Designing a minibinder against NAD(P)H-dependent oxidoreductase subunit E

Target sequence, from Bacillota: MMNNYSDKMVDHVCSKHSYDSVNLLPILQELQEESTGNYISEFTAREVAKTLGITESRVYDVVTYFSALSSEPRGENIIQICNSTTCNINSNRDLIAWFENALGIEMGETTPDQKFSLIYTHCIGACDLSPAVRINHDVYGNLTEEQVNELVQARRNEHATSKVY

Starting binder, 84 residues: SREEVRELVERFKEKVREAVKEGDDERLKEIAEEFSELFSRALGISKYMGKYLVYETLFLIKKLGAENVEEVLAYFDYQVKKLQ

Computed backbone of the complex, before any changes:
């Protein structure tokens, strides 16, 4: 796998968190967000393990079980919908279909322009939020199809040519 | 205010530590319900985001086990900082 981050940047981020492995999750999230492709590469995982003095297995376990972290390239906007059938199966099917239609991709895929990924996430047990979607650090509930289309359009236009700074 | 949010974070973390130490799952749920609203107001975020933030902490404690509570609370603190 191609290196998407330098070993000096791994050391820099780890140093910001005092090289303390209690901060493994914040360290990985910061590295992912600053990386090319928005993911944790094998190189990055090995360097974090080395720098913090923990096993590579520990780092990979964390990347694997937190849906907000990824070992594969992801779009700028990571759209996460609950995979649980416990709370509301039918509402989640509609929500997934609406995002698939709005994005032109299927669940599990990334748009060709690398702006969006659509993935499942673990249910946190808050059933009254269903149907809910997380987009990066924002959480939305009780969306209509029109609202889904508006969210996608707004995120597509974040770098609209009319914005000047 | 940042000071108000910081105080709230420390209160939440201490209450969670106490409940986890005692194995008191009912207390954890009470804490989550109370603090979801408090964080929504203090951070100026939606009720969905406030609840997600706090209930994700409970999910992670269950997933990682009580011996890893400090790792989970460090993650929570980081998430709050990102929202400020």
């Amino acid at each position: 796998m191609m290196n998407n981050y330098s070993d000096k940047m791994v050391d820099h981020v780890c140093s910001k968190h005092s090289y303390d492995s209690v901060n493994l999750l914040p360290i990985l999230q910061e590295l992912q967000e600053e990386s090319t492709g928005n993911y944790i590469s094998e190189f990055t995982a090995r360097e974090v393990a080395k720098t913090l003095g923990i096993t590579e297995s520990r780092v990979y376990d964390v990347v694997t079980y937190f849906s907000a972290l990824s070992s594969e390239p992801r779009g700028e906007n990571i759209i996460q919908i609950c995979n649980s059938t416990t709370c509301n199966i039918n509402s989640n099917r509609d929500l997934i279909a609406w995002f698939e239609n709005a994005l032109g991709i299927e669940m599990g895929e990334t748009t060709p322009d690398q702006k969006f990924s659509l993935i499942y996430t673990h249910c946190i047990g808050a059933c009254d939020l269903s149907p809910a979607v997380r987009i990066n650090h924002d959480v939305y509930g009780n969306l209509t199809e029109e609202q889904v289309n508006e969210l996608v359009q707004a995120r597509r236009n974040e770098h609209a040519t009319s914005k000047v700074y | 205010s940042r000071e108000e949010v910081r105080e709230l974070v420390e209160r939440f973390k201490e209450k969670v530590r106490e409940a986890v130490k005692e194995g008191d799952d009912e207390r954890l749920k009470e804490i989550a319900e109370e603090f979801s609203e408090l964080f929504s107001r203090a951070l100026g975020i939606s009720k969905y985001m406030g609840k997600y933030l706090v209930y994700e902490t409970l999910f992670l404690i269950k997933k990682l086990g009580a011996e890893n509570v400090e790792e989970v609370l460090a993650y929570f603190d980081y998430q709050v900082k990102k929202l400020q």

The binder meets the target through its third and fourth helices. Helix 3 lies across nonpolar target residues, including Phe66, Ile124, Leu129 and Val139, with charged Asp128 and Arg134 alongside. Helix 4 covers target Val22, Leu25 and Pro26 and reaches Glu33 and Arg58.

All structures and binding effects described here are computed, and none comes from an experiment. Each trial changes the binder in the best design so far, and the residues it touches belong to the target.

1. What does N68H+K82R do to binding? Asn68, in a loop, grazes target Arg58, while Lys82 in helix 4 forms a salt bridge with Glu33 and rests against His137. Prediction: It strengthens binding, and both changes are kept. His68 lies against Arg58 and hydrogen-bonds to it, while Arg82 keeps the lysine's contacts and adds a hydrogen bond to His137. Either change could explain the gain.

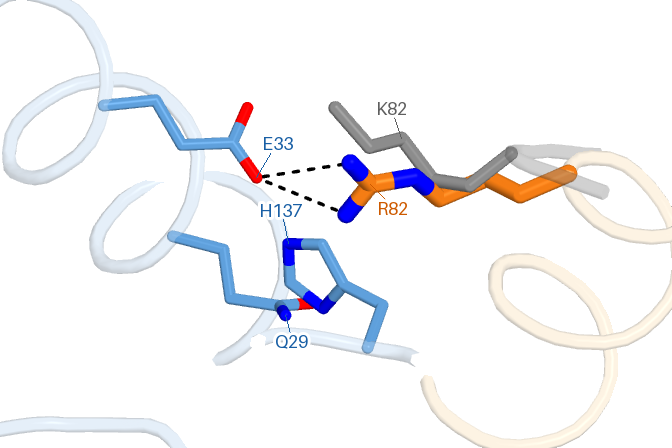
K82R, with the old side chain in gray, the new one in orange, and target Gln29, Glu33 and His137 in blue. Only one of the repeated predictions is pictured each time, with dashes for its possible hydrogen bonds; the discussion ignores those that don't recur across predictions.

2. How should Y78I compare with the best design so far? Tyr78, in helix 4, sits against target Pro26. Prediction: Likely much impaired, so Tyr78 stays. The binder can no longer be placed reliably. Aromatic rings pack well against proline, and a short, branched isoleucine may be a poor substitute.

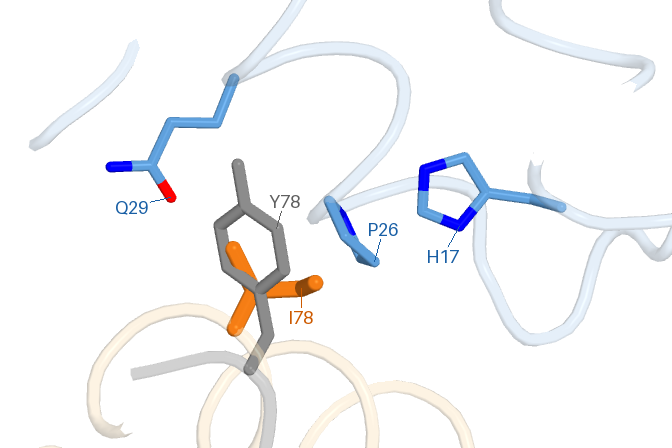
Y78I beside target His17, Pro26 and Gln29.

3. Is the L64K variant a weaker or stronger partner? Leu64, in helix 3, touches target Val62. Prediction: Far weaker, it appears, and the change is dropped. No dependable binding arrangement emerges. A positive charge probably suits neither this nonpolar contact nor nearby target Arg58.

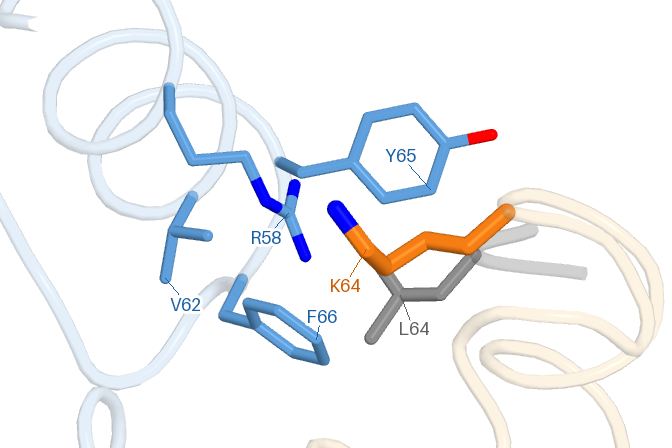
L64K with target Arg58, Val62, Tyr65 and Phe66.

4. What does Y52F+E70D do to binding? Tyr52 in helix 3 lies against target Ile124, Arg134 and Val139, while Glu70 in helix 4 only brushes Val22. Prediction: Binding holds steady, and neither change is kept. Both replacements make the same contacts, suggesting that the ring at 52 matters more than its hydroxyl.

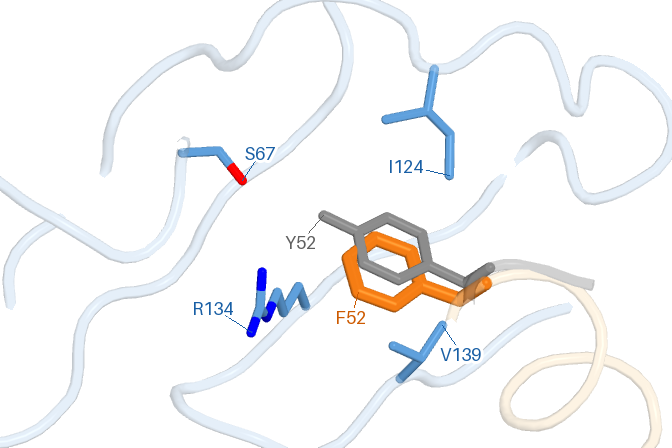
Y52F among target Ile124, Arg134 and Val139.

5. What outcome is expected from Y48S+E71D? Tyr48 in helix 3 covers target Leu129 and Gly141, and Glu71 in helix 4 touches Val22 and forms a salt bridge with Arg58. Prediction: Binding is likely much impaired, and both are discarded. The model finds no convincing fit. Serine removes a broad ring and aspartate shortens the acid's reach, so either could be responsible.

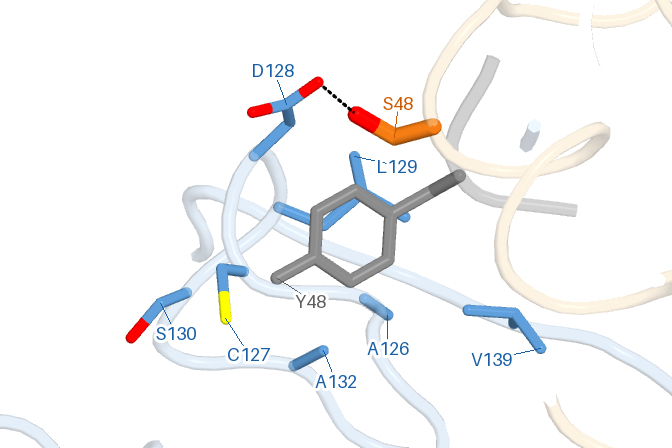
Y48S near target Asp128, Leu129 and Val139.

6. Does L64M make a weaker or stronger partner? Leu64 still rests on target Val62. Prediction: Stronger, it appears, and the change is carried forward. Met64 contacts target Leu25 instead. Its flexible, uncharged chain may settle here more easily than branched leucine.

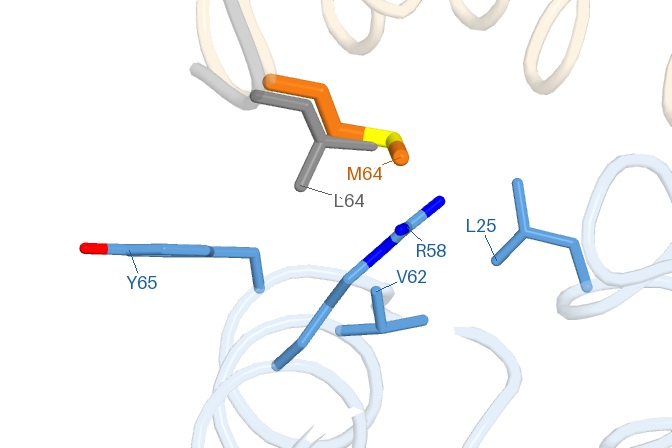
L64M with target Leu25, Arg58, Val62 and Tyr65.

7. What does Y52W+E56Q do to binding? Tyr52 contacts target Ile124, Val139 and Arg134, hydrogen-bonding to the last. Glu56, one turn along, touches Phe66 and forms a salt bridge with Arg134. Prediction: It strengthens binding, and both are kept. Trp52 retains the packing and reaches target Thr121, while Gln56 stays on Phe66. Both polar links to Arg134 disappear, so the larger ring may more than repay their loss.

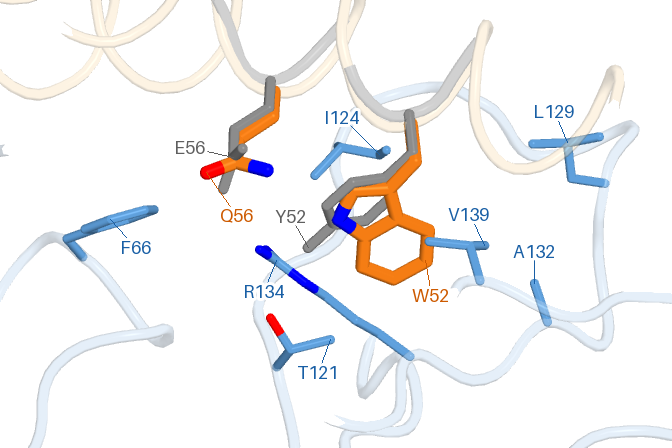
Y52W+E56Q with target Phe66, Thr121, Ile124, Arg134 and Val139.

8. How should F59Y+E71Q compare with the best design so far? Phe59 in helix 3 leans on target His122 and Ile124, and Glu71 meets Val22 and Arg58. Prediction: Likely impaired, so neither is kept. Tyr59 hydrogen-bonds to target His122 and the Tyr65 backbone but leaves Ile124. Gln71 trades the Arg58 salt bridge for a hydrogen bond. The new bonds may not make up for the lost packing or charge pairing.

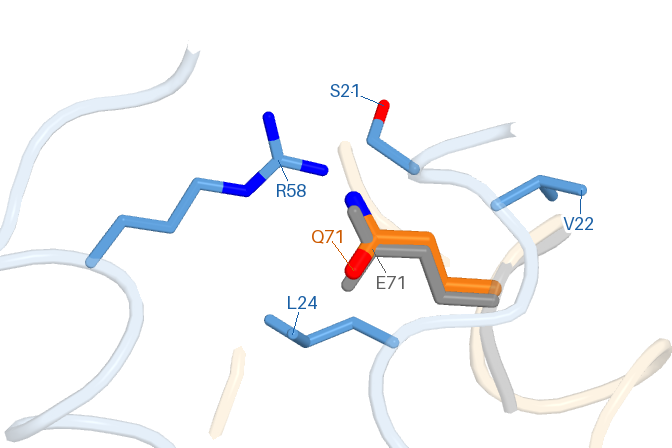
E71Q beside target Val22 and Arg58.

9. Is the A74L variant a weaker or stronger partner? Ala74 in helix 4 makes only glancing contact with target Val22, Asn23 and Pro26. Prediction: Far weaker, it appears, so alanine stays. Leu74 does press against Val22 and Asn23, but its bulk may keep the rest of the helix from seating well.

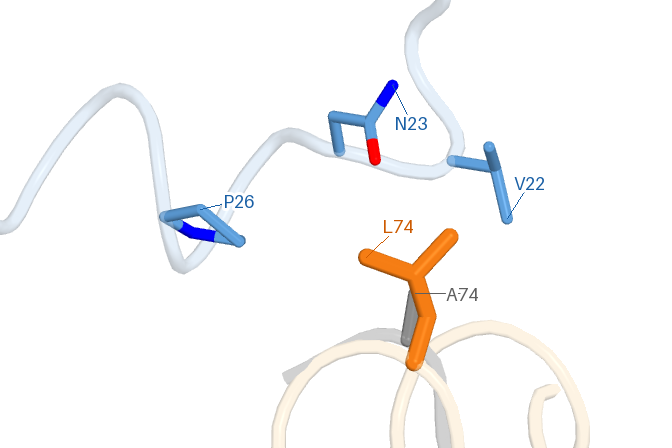
A74L facing target Val22, Asn23 and Pro26.

10. What does Y78W do to binding? Tyr78 now touches target His17, Pro26, Gln29 and Glu30, with a hydrogen bond to Glu30. Prediction: It strengthens binding and is adopted. Trp78 keeps all of these except His17, so the contacts alone do not explain the gain. A broader ring may cover the patch better, which would also fit the isoleucine result.

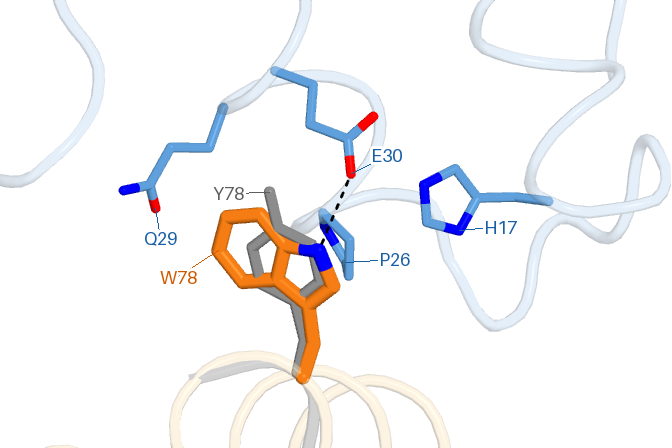
Y78W with target His17, Pro26, Gln29 and Glu30.

11. What outcome is expected from Q56E? Gln56 rests against target Phe66, and this change restores the starting residue. Prediction: Binding is likely comparable, and Gln56 stays. The salt bridge to target Arg134 returns without evident benefit, which points to Trp52 as the source of the gain in trial 7.

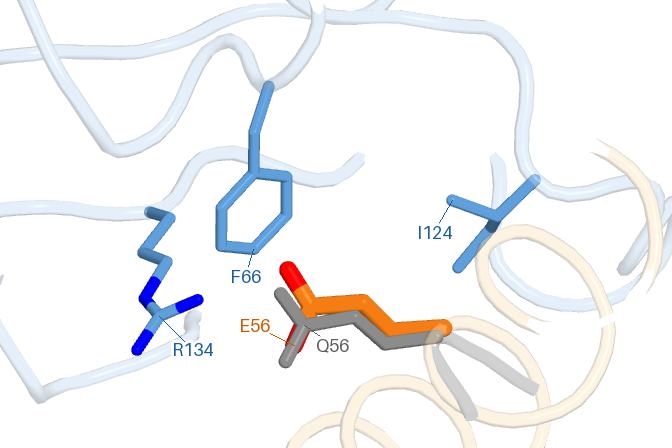
Q56E near target Phe66, Ile124 and Arg134.

12. Does M64A make a weaker or stronger partner? Met64 by now only skims target Leu25 and Val62. Prediction: Apparently neither, and Met64 remains. Ala64 touches target Tyr65. Since so small a residue suffices, methionine's earlier advantage may have come from removing an awkward leucine.

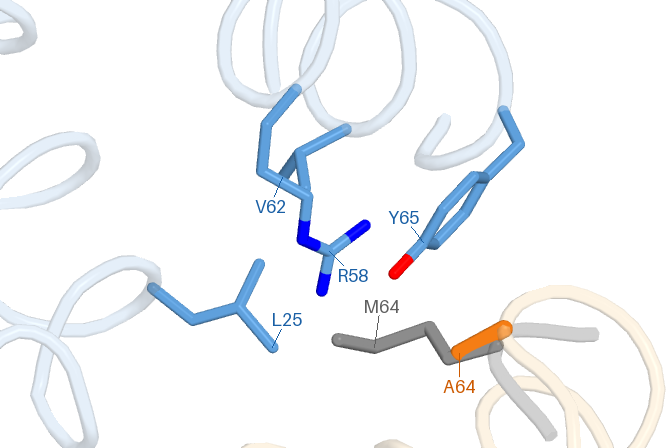
M64A with target Leu25, Val62 and Tyr65.

13. What does M49Q+Y55M do to binding? In helix 3, Met49 contacts target His137 and Val139, and Tyr55 lies over Ile124 and Gly125. Prediction: Nothing notable, and neither is kept. Gln49 still touches Val139 and hydrogen-bonds to the backbone of His137 and Val139, while Met55 takes over the tyrosine's contacts. Each seems an adequate stand-in.

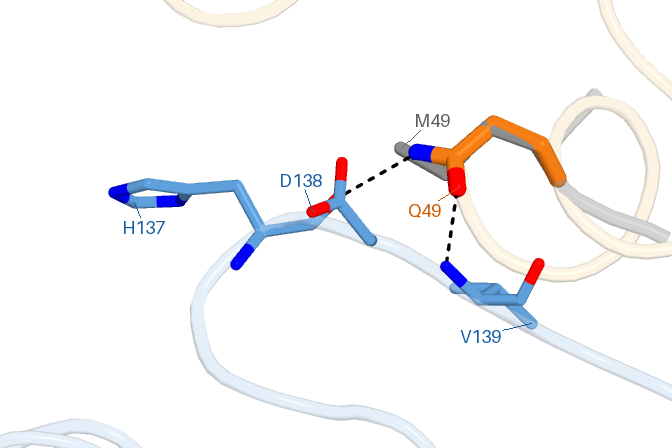
M49Q beside target His137, Asp138 and Val139.

14. How should D25E+Q79R compare with the best design so far? Neither Asp25 in helix 2 nor Gln79 in helix 4 consistently touches the target. Prediction: Likely much impaired, and both are dropped. Glu25 still makes no lasting contact, but Arg79 brings a positive charge close to target Arg134. Repulsion is a plausible cause, although Q79R is not tested alone.

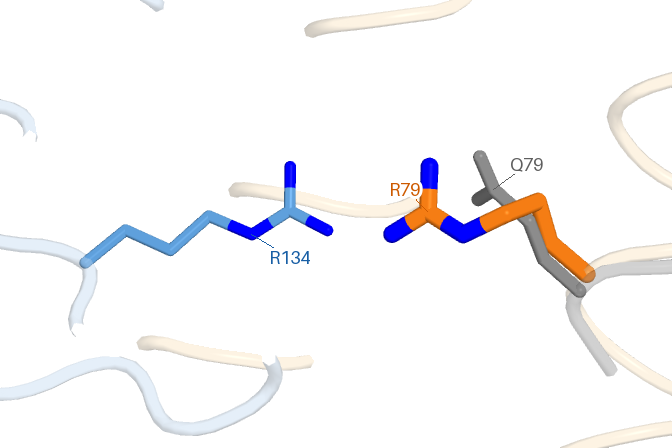
Q79R near target Arg134.

15. Is the M49L+E71K variant a weaker or stronger partner? Met49 sits on target His137 and Val139, while Glu71 touches Val22 and pairs with Arg58. Prediction: Far weaker, it appears, so neither is kept. The modelled complex is too uncertain to read contacts from. Reversing the charge that faces Arg58 is the likelier cause, though Leu49 may contribute.

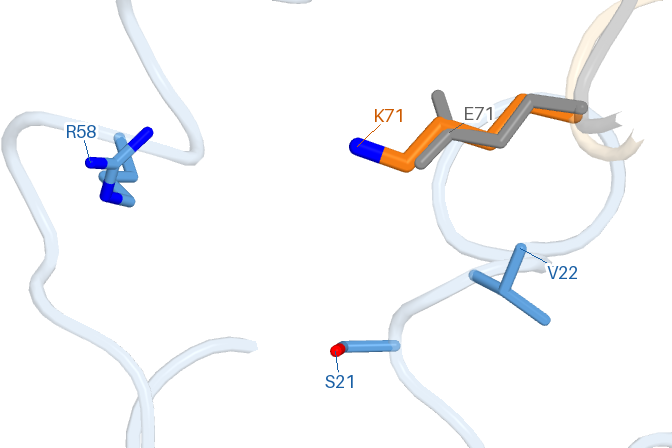
E71K with target Ser21, Val22 and Arg58.

16. What does M49Q alone do to binding? Met49 again starts against target His137 and Val139. Prediction: Binding holds steady, and Met49 stays. Gln49 forms the backbone hydrogen bonds seen in trial 13, which may only offset the cost of taking a polar group out of water.

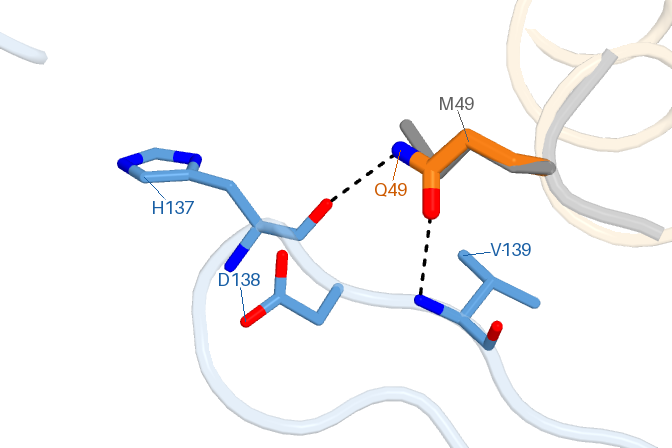
M49Q with target His137, Asp138 and Val139.

17. What outcome is expected from K21R+K51R? Lys21 in helix 1 has no regular target contact. Lys51 in helix 3 touches target Ala126 and Leu129 and forms a salt bridge with Asp128. Prediction: Binding is likely comparable, and both lysines stay. Arg21 remains off the interface and Arg51 reproduces the old contacts, so either positive side chain seems to serve.

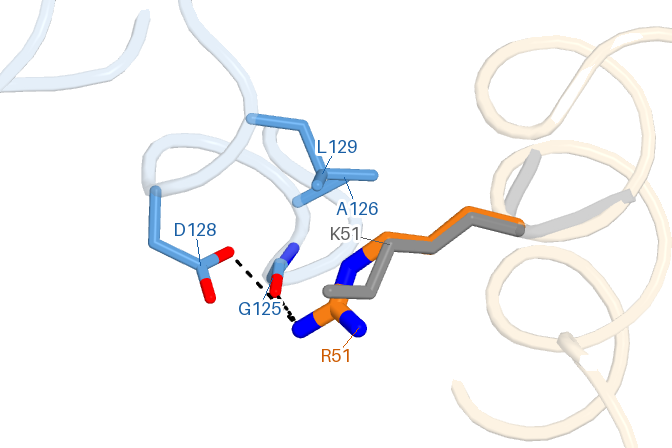
K51R among target Ala126, Asp128 and Leu129.

The best design overall comes from trial 10. It carries Y52W+E56Q+L64M+N68H+Y78W+K82R, has a confidently modelled interface, and is predicted to bind far better than the starting design.

Final sequence: SREEVRELVERFKEKVREAVKEGDDERLKEIAEEFSELFSRALGISKYMGKWLVYQTLFLIKKMGAEHVEEVLAYFDWQVKRLQ

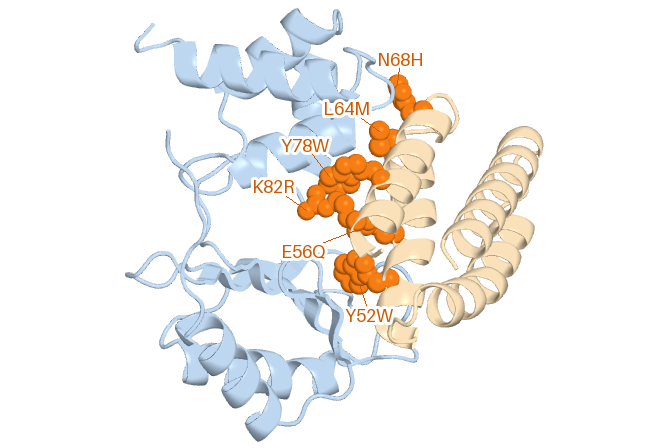
The final complex, with the target in pale blue, the binder in pale orange, and side chains that differ from the start as orange spheres.

What does this target want from a binder? The predictions favor a large aromatic residue on each contact helix: Trp52 against target Ile124, Arg134 and Val139, and Trp78 against Pro26, Gln29 and Glu30. Around them, binder Tyr48 covers target Leu129, Phe59 meets His122, and Leu60 and Tyr75 share Phe66. Complementary charges complete the interface, with binder Lys51, Glu71 and Arg82 facing target Asp128, Arg58 and Glu33, respectively. Every trial that replaces Glu71 fares worse, though always alongside another change.

The predictions leave some freedom in the binder: methionine or glutamine at 49, lysine or arginine at 51, tyrosine or methionine at 55, glutamine or glutamate at 56, and methionine or alanine at 64. They argue against bulk at 74, losing the ring at 78, and a positive charge at 64. Less certainly, because those changes come in pairs, they also disfavor a small residue at 48 and a positive charge at 71 or 79, near the target's arginines.